A small binder against a cupin strand

An isoleucine on a strand near the target's N-terminus lies at the heart of our site, with side chains from both a strand and a helix of the starting binder gathered around it. The target is a cupin domain-containing protein from Sphingobacteriaceae, and the binder has 72 residues.

Here is the target: MIEKIIKENCVLATIIKSAFKAEGIVFFTAPELPQQMGYMNRPKGYLINAHRHNHEEIVVKQSCETLIVRKGSVKVFLYDEADNFFAETTIETGDVMLLSGYGHGFEMLEDSELIEIKQGPYSGDQYNLPLNVHSTKSCHG

And here is the starting binder: MIKILYRNAKGEDYVVEVSEDPDSEDKRLLKVLIYRADDPDPDNAVLSGILRKDITTIDEIFDLALELAKLV

In silico complex, binder last:
């Protein structure tokens, strides 16, 4: 299954669930997104000719992040373009999630291993804009 | 197959589902359902329809499904 979480014209997240299958090649991202996410399923012996991409200067105005869950279960808190809490969703072992540059937070629901792929270069600037914290433990009676 | 949680400009939450039509002999047909997120009963869907996946890419299916959701 492919899942998307969308507010109006803003795609906040795209999720490839671990059980997703298709033949050939499929892309899930708008062409202008600075990270492109696709899926490929080709038989043995299928050839992709050797090539490299033409390198032209690119202006990147949107910081995308891809998460691969190798093991575990993670609650993801999603924020809209105005930095308000929007929704929460869970990703599990084998899922892949692309975050399209909006606010987000995570809570590990169990011991988890993730691979994170972000937009580079790494600037060394550690100034993150804090958002209102959401978690399953935020309720107090 | 495909599930979209969509909030429109009015703040209304919809779910768009696209799946293989279980009642069809033609494996190239997809069923589209759009329903309110708080009322997931298929009988209460605000829109249902059929798409042909043999002439439509998955990107085009996403775009069409989102366009249909915007009309609701």
């Amino acid at each position: 299954m492919i899942e998307k979480i969308i507010k109006e014209n803003c795609v906040l997240a795209t999720i490839i669930k671990s059980a997703f299958k298709a033949e050939g090649i499929v892309f899930f991202t708008a062409p202008e997104l600075p990270q492109q996410m696709g899926y490929m399923n080709r038989p043995k012996g299928y050839l992709i000719n050797a090539h490299r991409h033409n390198h032209e200067e690119i202006v990147v105005k949107q910081s995308c992040e891809t998460l691969i869950v190798r093991k575990g279960s993670v609650k993801v808190f999603l924020y809209d373009e105005a930095d308000n809490f929007f929704a929460e969703t869970t990703i599990e072992t084998g899922d892949v999630m692309l975050l399209s540059g909006y606010g987000h937070g995570f809570e590990m629901l169990e011991d988890s291993e993730l691979i994170e792929i972000k937009q580079g270069p790494y600037s060394g600037d550690q100034y993150n804009l804090p958002l209102n914290v959401h978690s399953t433990k935020s309720c107090h009676g | 197959m495909i599930k979209i949680l969509y909030r429109n400009a009015k703040g209304e939450d919809y779910v768009v589902e696209v799946s293989e039509d279980p009642d069809s002999e033609d494996k190239r047909l997809l069923k589209v359902l759009i329903y309110r997120a708080d009322d997931p009963d298929p009988d209460n869907a605000v829109l249902s329809g059929i798409l042909r996946k043999d002439i439509t890419t998955i990107d085009e299916i996403f775009d069409l499904a989102l366009e249909l959701a915007k009309l609701v």

Every structure and outcome you will meet is a prediction, and experiments might disagree. At the outset, the binder's first strand pairs through backbone hydrogen bonds with the target from Ile2 to Glu8, while its helix lies alongside. Each mutant alters the running best binder.

We begin with Val16→Ala, which is predicted to disfavor binding. Val16, on the binder's second strand, has no lasting contact with the target, yet the mutant cannot be placed reliably. Perhaps valine, a good strand former, supports the binder's own fold.

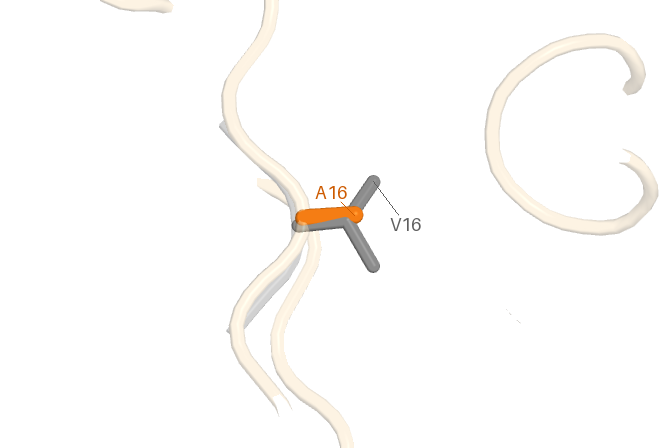
Val16→Ala, with no target residue near enough to draw; close-ups show old side chains in gray, new ones in orange and target residues in blue. Each close-up shows one of several predicted models, with close polar atoms joined by dashes; the discussion ignores those that don't recur across predictions.

With Arg7→Gln, the modelled hold on the target is firmer. This first-strand position keeps its backbone bonds to target Ile6 and Glu8 and its contact with Phe86, and now also leans on Lys7. A neutral amide may sit more comfortably beside that lysine than another positive charge. We carry it forward.

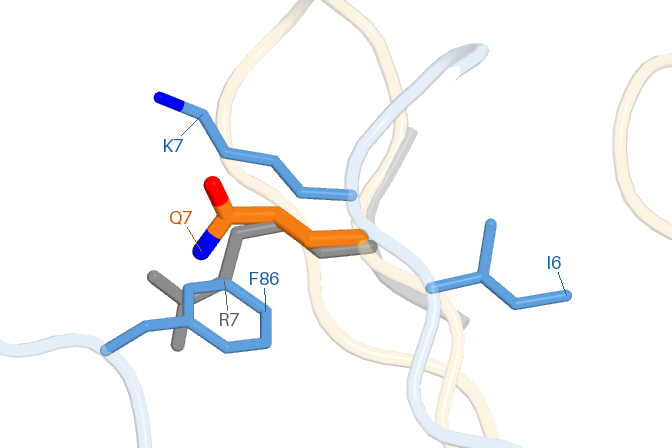
Arg7→Gln with target Ile6, Lys7 and Phe86.

For Ile2→Val, the predicted binding outlook is strongly negative. The isoleucine, early in the first strand, only grazes the target's own Ile2, and with valine no dependable pose emerges. So faint a contact hardly explains so large a loss.

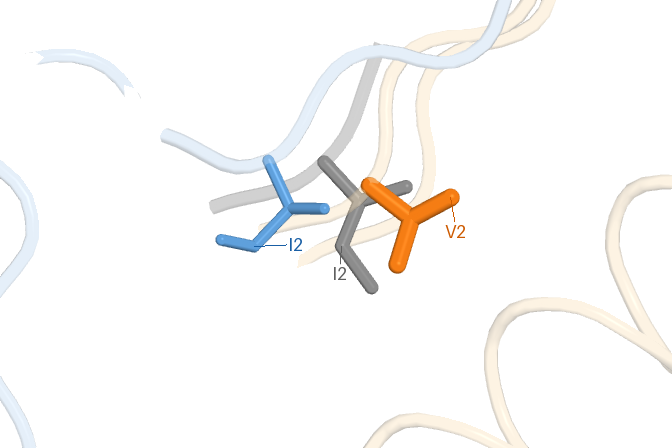
Ile2→Val with target Ile2.

After Leu66→Tyr, computed binding moves downward. The leucine reaches from the helix to target Ile6, whereas the tyrosine mutant has no trustworthy placement. A rigid ring may fit this spot poorly.

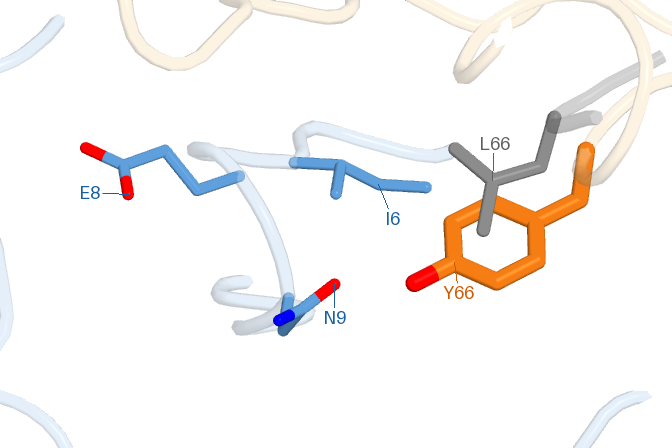
Leu66→Tyr with target Ile6, Glu8 and Asn9.

Applied to the running best, Lys3→Arg/Ile61→Gln is expected to favor binding. Arginine preserves lysine's contact with target Met1 and the strand's backbone bonds to Ile2 and Lys4. Helix position 61 makes no consistent contact either way, and binder Ile4 slips off target Lys4. The contacts don't explain the gain, and neither mutation can claim it alone. We keep both.

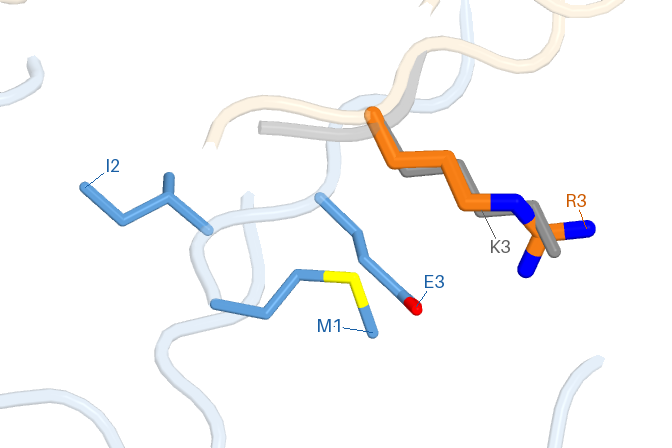
Lys3→Arg with target Met1, Ile2 and Glu3.

The Tyr6→Phe mutant's predicted grip is looser. Both rings extend from the first strand onto target Ile6 and Glu8, so the contacts offer no explanation. The missing hydroxyl may suit these partly polar surroundings.

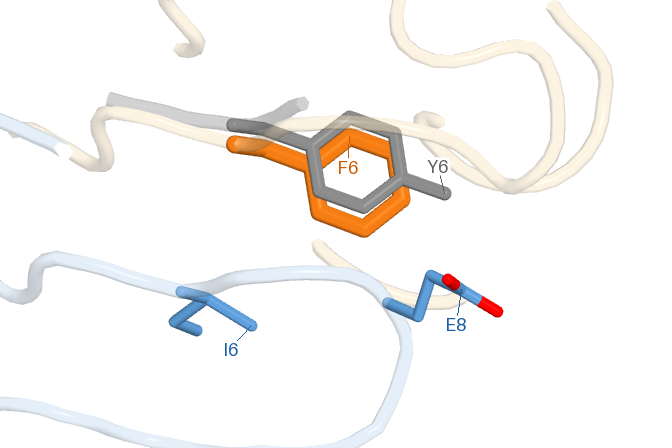
Tyr6→Phe with target Ile6 and Glu8.

The computed outlook for Leu5→Arg is positive. Like leucine, arginine pairs with target Lys4 and Ile6 through the backbone and rests on Ile5, but it also reaches Glu3 and hydrogen-bonds to the backbone of Glu88. Elsewhere, binder Arg3 meets target Glu3 and binder Asp59 forms a salt bridge with target Lys4, though Gln7 leaves target Lys7. A long, positive side chain plausibly suits this acidic neighborhood. This becomes the running best.

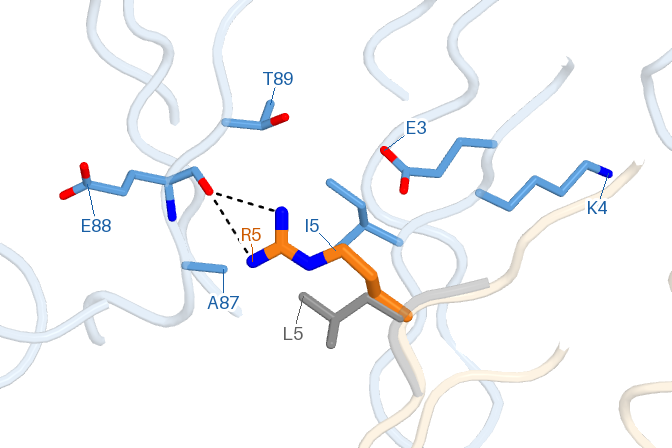
Leu5→Arg with target Glu3, Lys4, Ile5 and Ala87 to Thr89.

With Ile4→Val, modelled binding declines. Either side chain touches target Ile6 from the first strand, but valine is a carbon smaller and may fill the space less snugly.

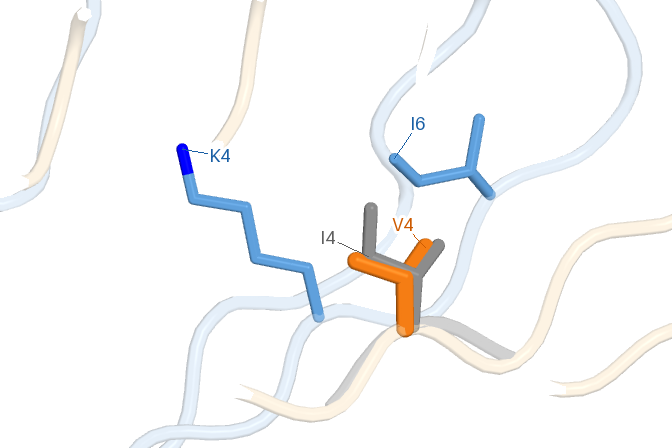
Ile4→Val with target Lys4 and Ile6.

Ile4→Thr/Arg5→Asp is predicted to disfavor binding strongly. No reliable pose remains to compare with Ile4's contact on target Ile6 or Arg5's reach to Glu3 and Glu88. Threonine brings polarity to a greasy contact, and aspartate brings negative charge near glutamates; either could be responsible.

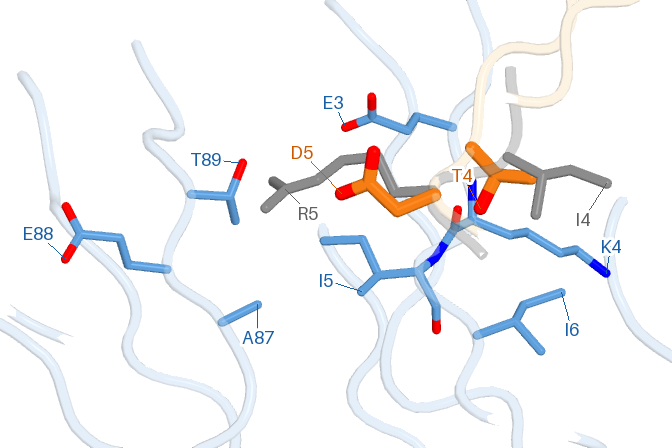
Ile4→Thr/Arg5→Asp laid onto the earlier design's pose, with target Glu3 to Ile6 and Ala87 to Thr89.

Gln7→Glu gives a looser computed hold. Glutamate keeps the backbone pairing and target Phe86 and picks up Lys7, while binder Ile58 gains target Phe20. But binder Arg5 loses its side-chain contacts with target Glu3, Ile5 and Glu88, which may be the cost. Of the residues tried at position 7, the neutral one fares best.

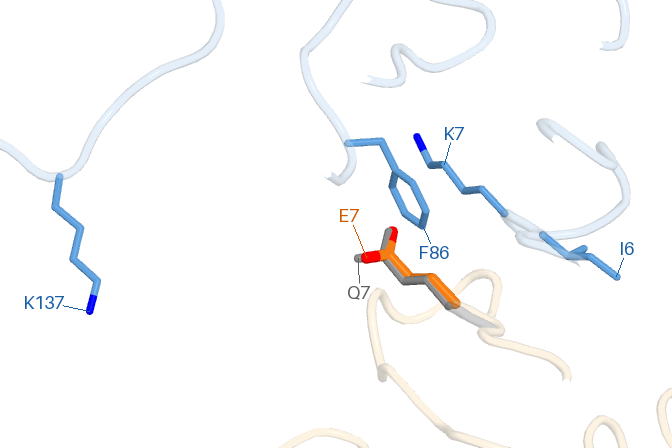
Gln7→Glu with target Ile6, Lys7, Phe86 and Lys137.

For Leu66→Ile, the predicted outlook is negative. The helix still touches target Ile6, and Gln7 regains target Lys7, but binder Arg3 and Arg5 lose their packing against target Glu3. The size is unchanged, so shape may matter: isoleucine branches close to the backbone, which helices tolerate less well.

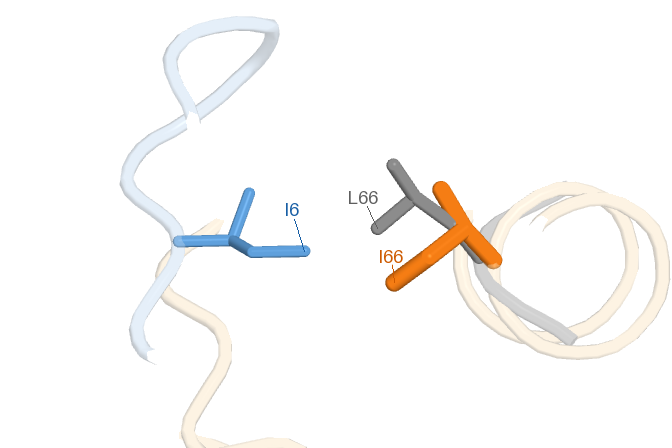
Leu66→Ile with target Ile6.

After Tyr6→Leu, modelled binding drops sharply. Leucine keeps target Ile6 but misses Glu8. The helix contacts rearrange around target Phe27 and Phe28, and binder Asp59 loses its salt bridge to target Lys4. With phenylalanine costing less, I infer that the ring matters here, and the hydroxyl adds to it.

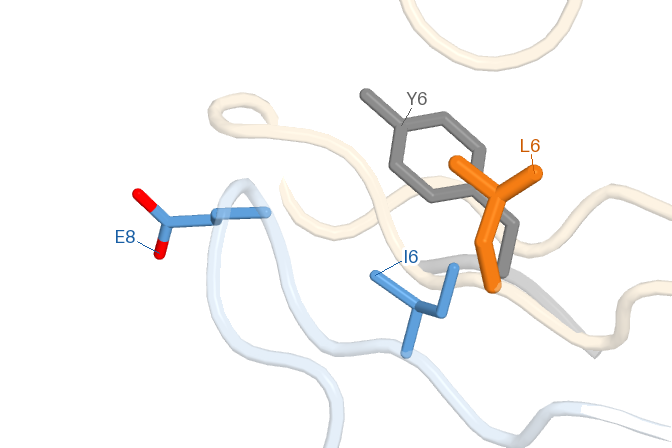
Tyr6→Leu with target Ile6 and Glu8.

Arg3→Tyr/Ala9→Lys is expected to work against binding. Tyrosine retains the strand pairing and touches target Met1 and Glu3, but cannot reproduce the salt bridge that Arg3 makes with Glu3 in the running best. Lysine, in the loop after the strand, meets target Glu8 as alanine did. The lost charge pair is a plausible cause, though the mutations are not separated.

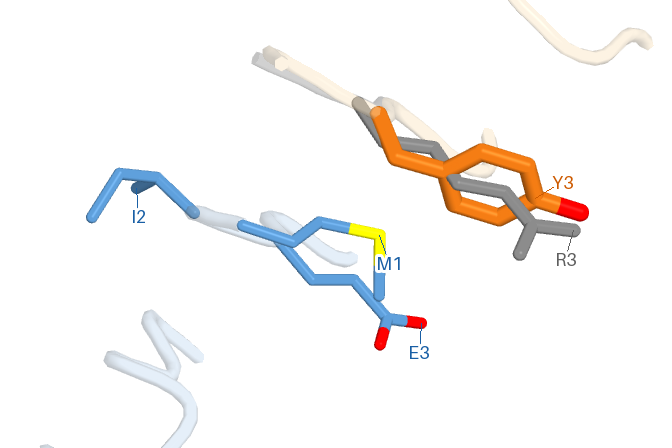
Arg3→Tyr with target Met1, Ile2 and Glu3.

With Phe62→Val, the predicted hold is firmer. This helix position gives up target Ile2 and keeps Lys4. Binder Ile4 regains target Lys4 and binder Asp59 settles against target Thr29 and Ala30, although both arginines lose contact with Glu3, salt bridge included. Less bulk may let the helix seat better. We adopt the valine.

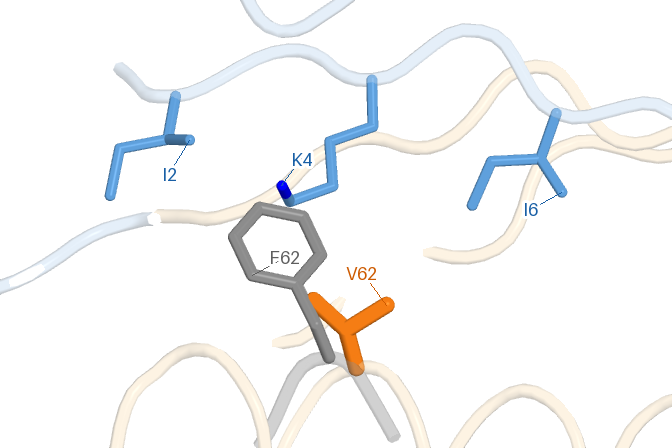
Phe62→Val with target Ile2, Lys4 and Ile6.

The computed outlook for Ala9→His/Leu66→Trp is negative. Histidine stays on target Glu8, and tryptophan spreads beyond Ile6 to Asn9 and Val11. Meanwhile, binder Asp59 leaves target Thr29 and Ala30, and Ile4 leaves target Lys4. Extra contact in one place may unseat the binder in another.

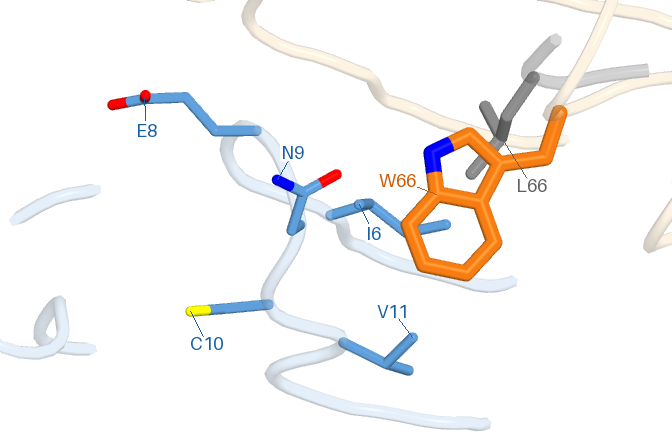
Leu66→Trp with target Ile6 and Glu8 to Val11.

After Tyr6→Val/Asp59→Trp, predicted binding falls steeply. Tyr6 covered target Ile6 and Glu8, and Asp59 lay against the loop at Thr29 and Ala30; the mutant has no convincing pose. Losing the ring was costly before, so we cannot single out tryptophan.

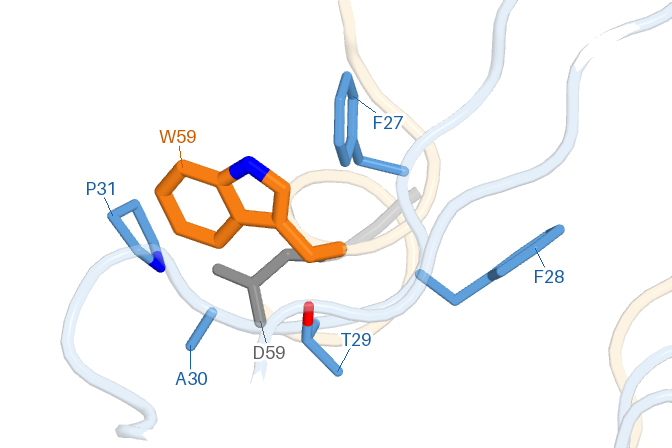
Asp59→Trp with target Phe27 to Pro31.

Ala9→Leu/Leu66→Phe is modelled as strongly disfavoring binding. The new residues still touch target Glu8 and Ile6, respectively. Yet binder Ile58 trades target Ile2 for Phe20, and Asp59 again leaves the target loop. A ring at position 66 may displace the helix, though Leu9 could share the blame.

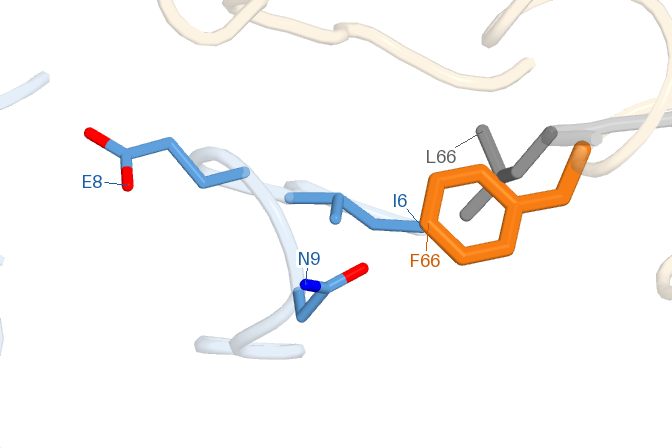
Leu66→Phe with target Ile6, Glu8 and Asn9.

With Asn8→Ser, the predicted hold is neither firmer nor looser. Both small polar residues, at the end of the first strand, merely brush target Glu8, so little seems at stake. The running best keeps asparagine.

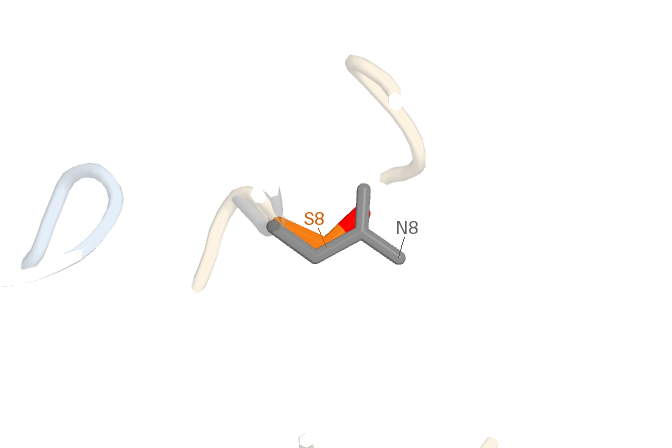
Asn8→Ser, with no target residue near enough to draw.

For Ile58→Lys, the computed outlook is negative. From the helix, isoleucine covers target Ile2, Val26 and Phe28; lysine keeps Val26 and Phe28 but loses Ile2. A charged tip is probably a poor match for this hydrophobic patch.

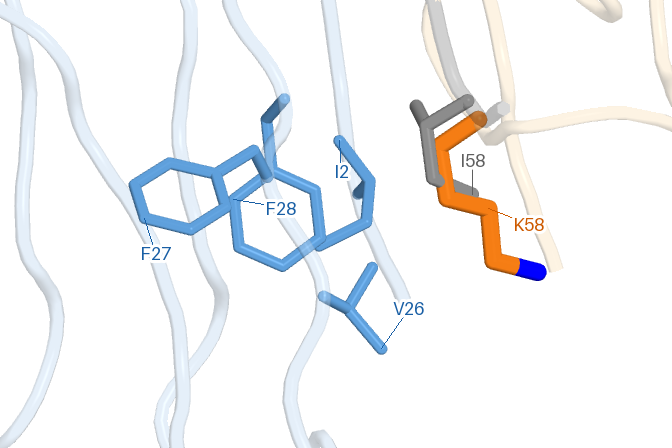
Ile58→Lys with target Ile2, Val26, Phe27 and Phe28.

The overall best therefore carries Lys3→Arg/Leu5→Arg/Arg7→Gln/Ile61→Gln/Phe62→Val. It has a confidently modelled interface and is predicted to bind far better than the start.

Its sequence is: MIRIRYQNAKGEDYVVEVSEDPDSEDKRLLKVLIYRADDPDPDNAVLSGILRKDITTIDEQVDLALELAKLV

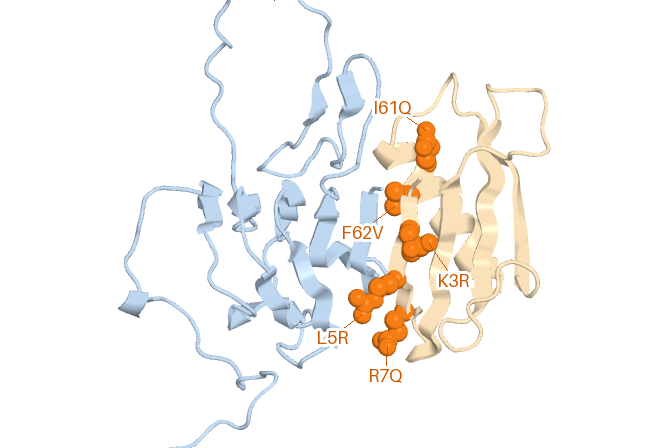
The whole final complex, with the target pale blue, the binder pale orange and side chains that differ from the start as orange spheres.

So what does this target want? The predictions favor a binder strand paired with target Ile2 through Glu8, and binder Ile4, Tyr6 and Leu66 clustered on target Ile6. On the strand's other face, they favor arginine at position 5, reaching the backbone of target Glu88, and neutral glutamine at 7, against target Phe86. Arginine at 3 also fares well, though it was never tested alone. Along the helix, they favor hydrophobic Ile58 on target Ile2, Val26 and Phe28, and a compact valine at 62 beside target Lys4, with Asp59 resting on the neighboring loop.

The same predictions argue against trimming binder Ile2, Ile4 or Val16, replacing Tyr6, putting a charge at 7 or lysine at 58, and swapping Leu66 for a ring or even its own isomer.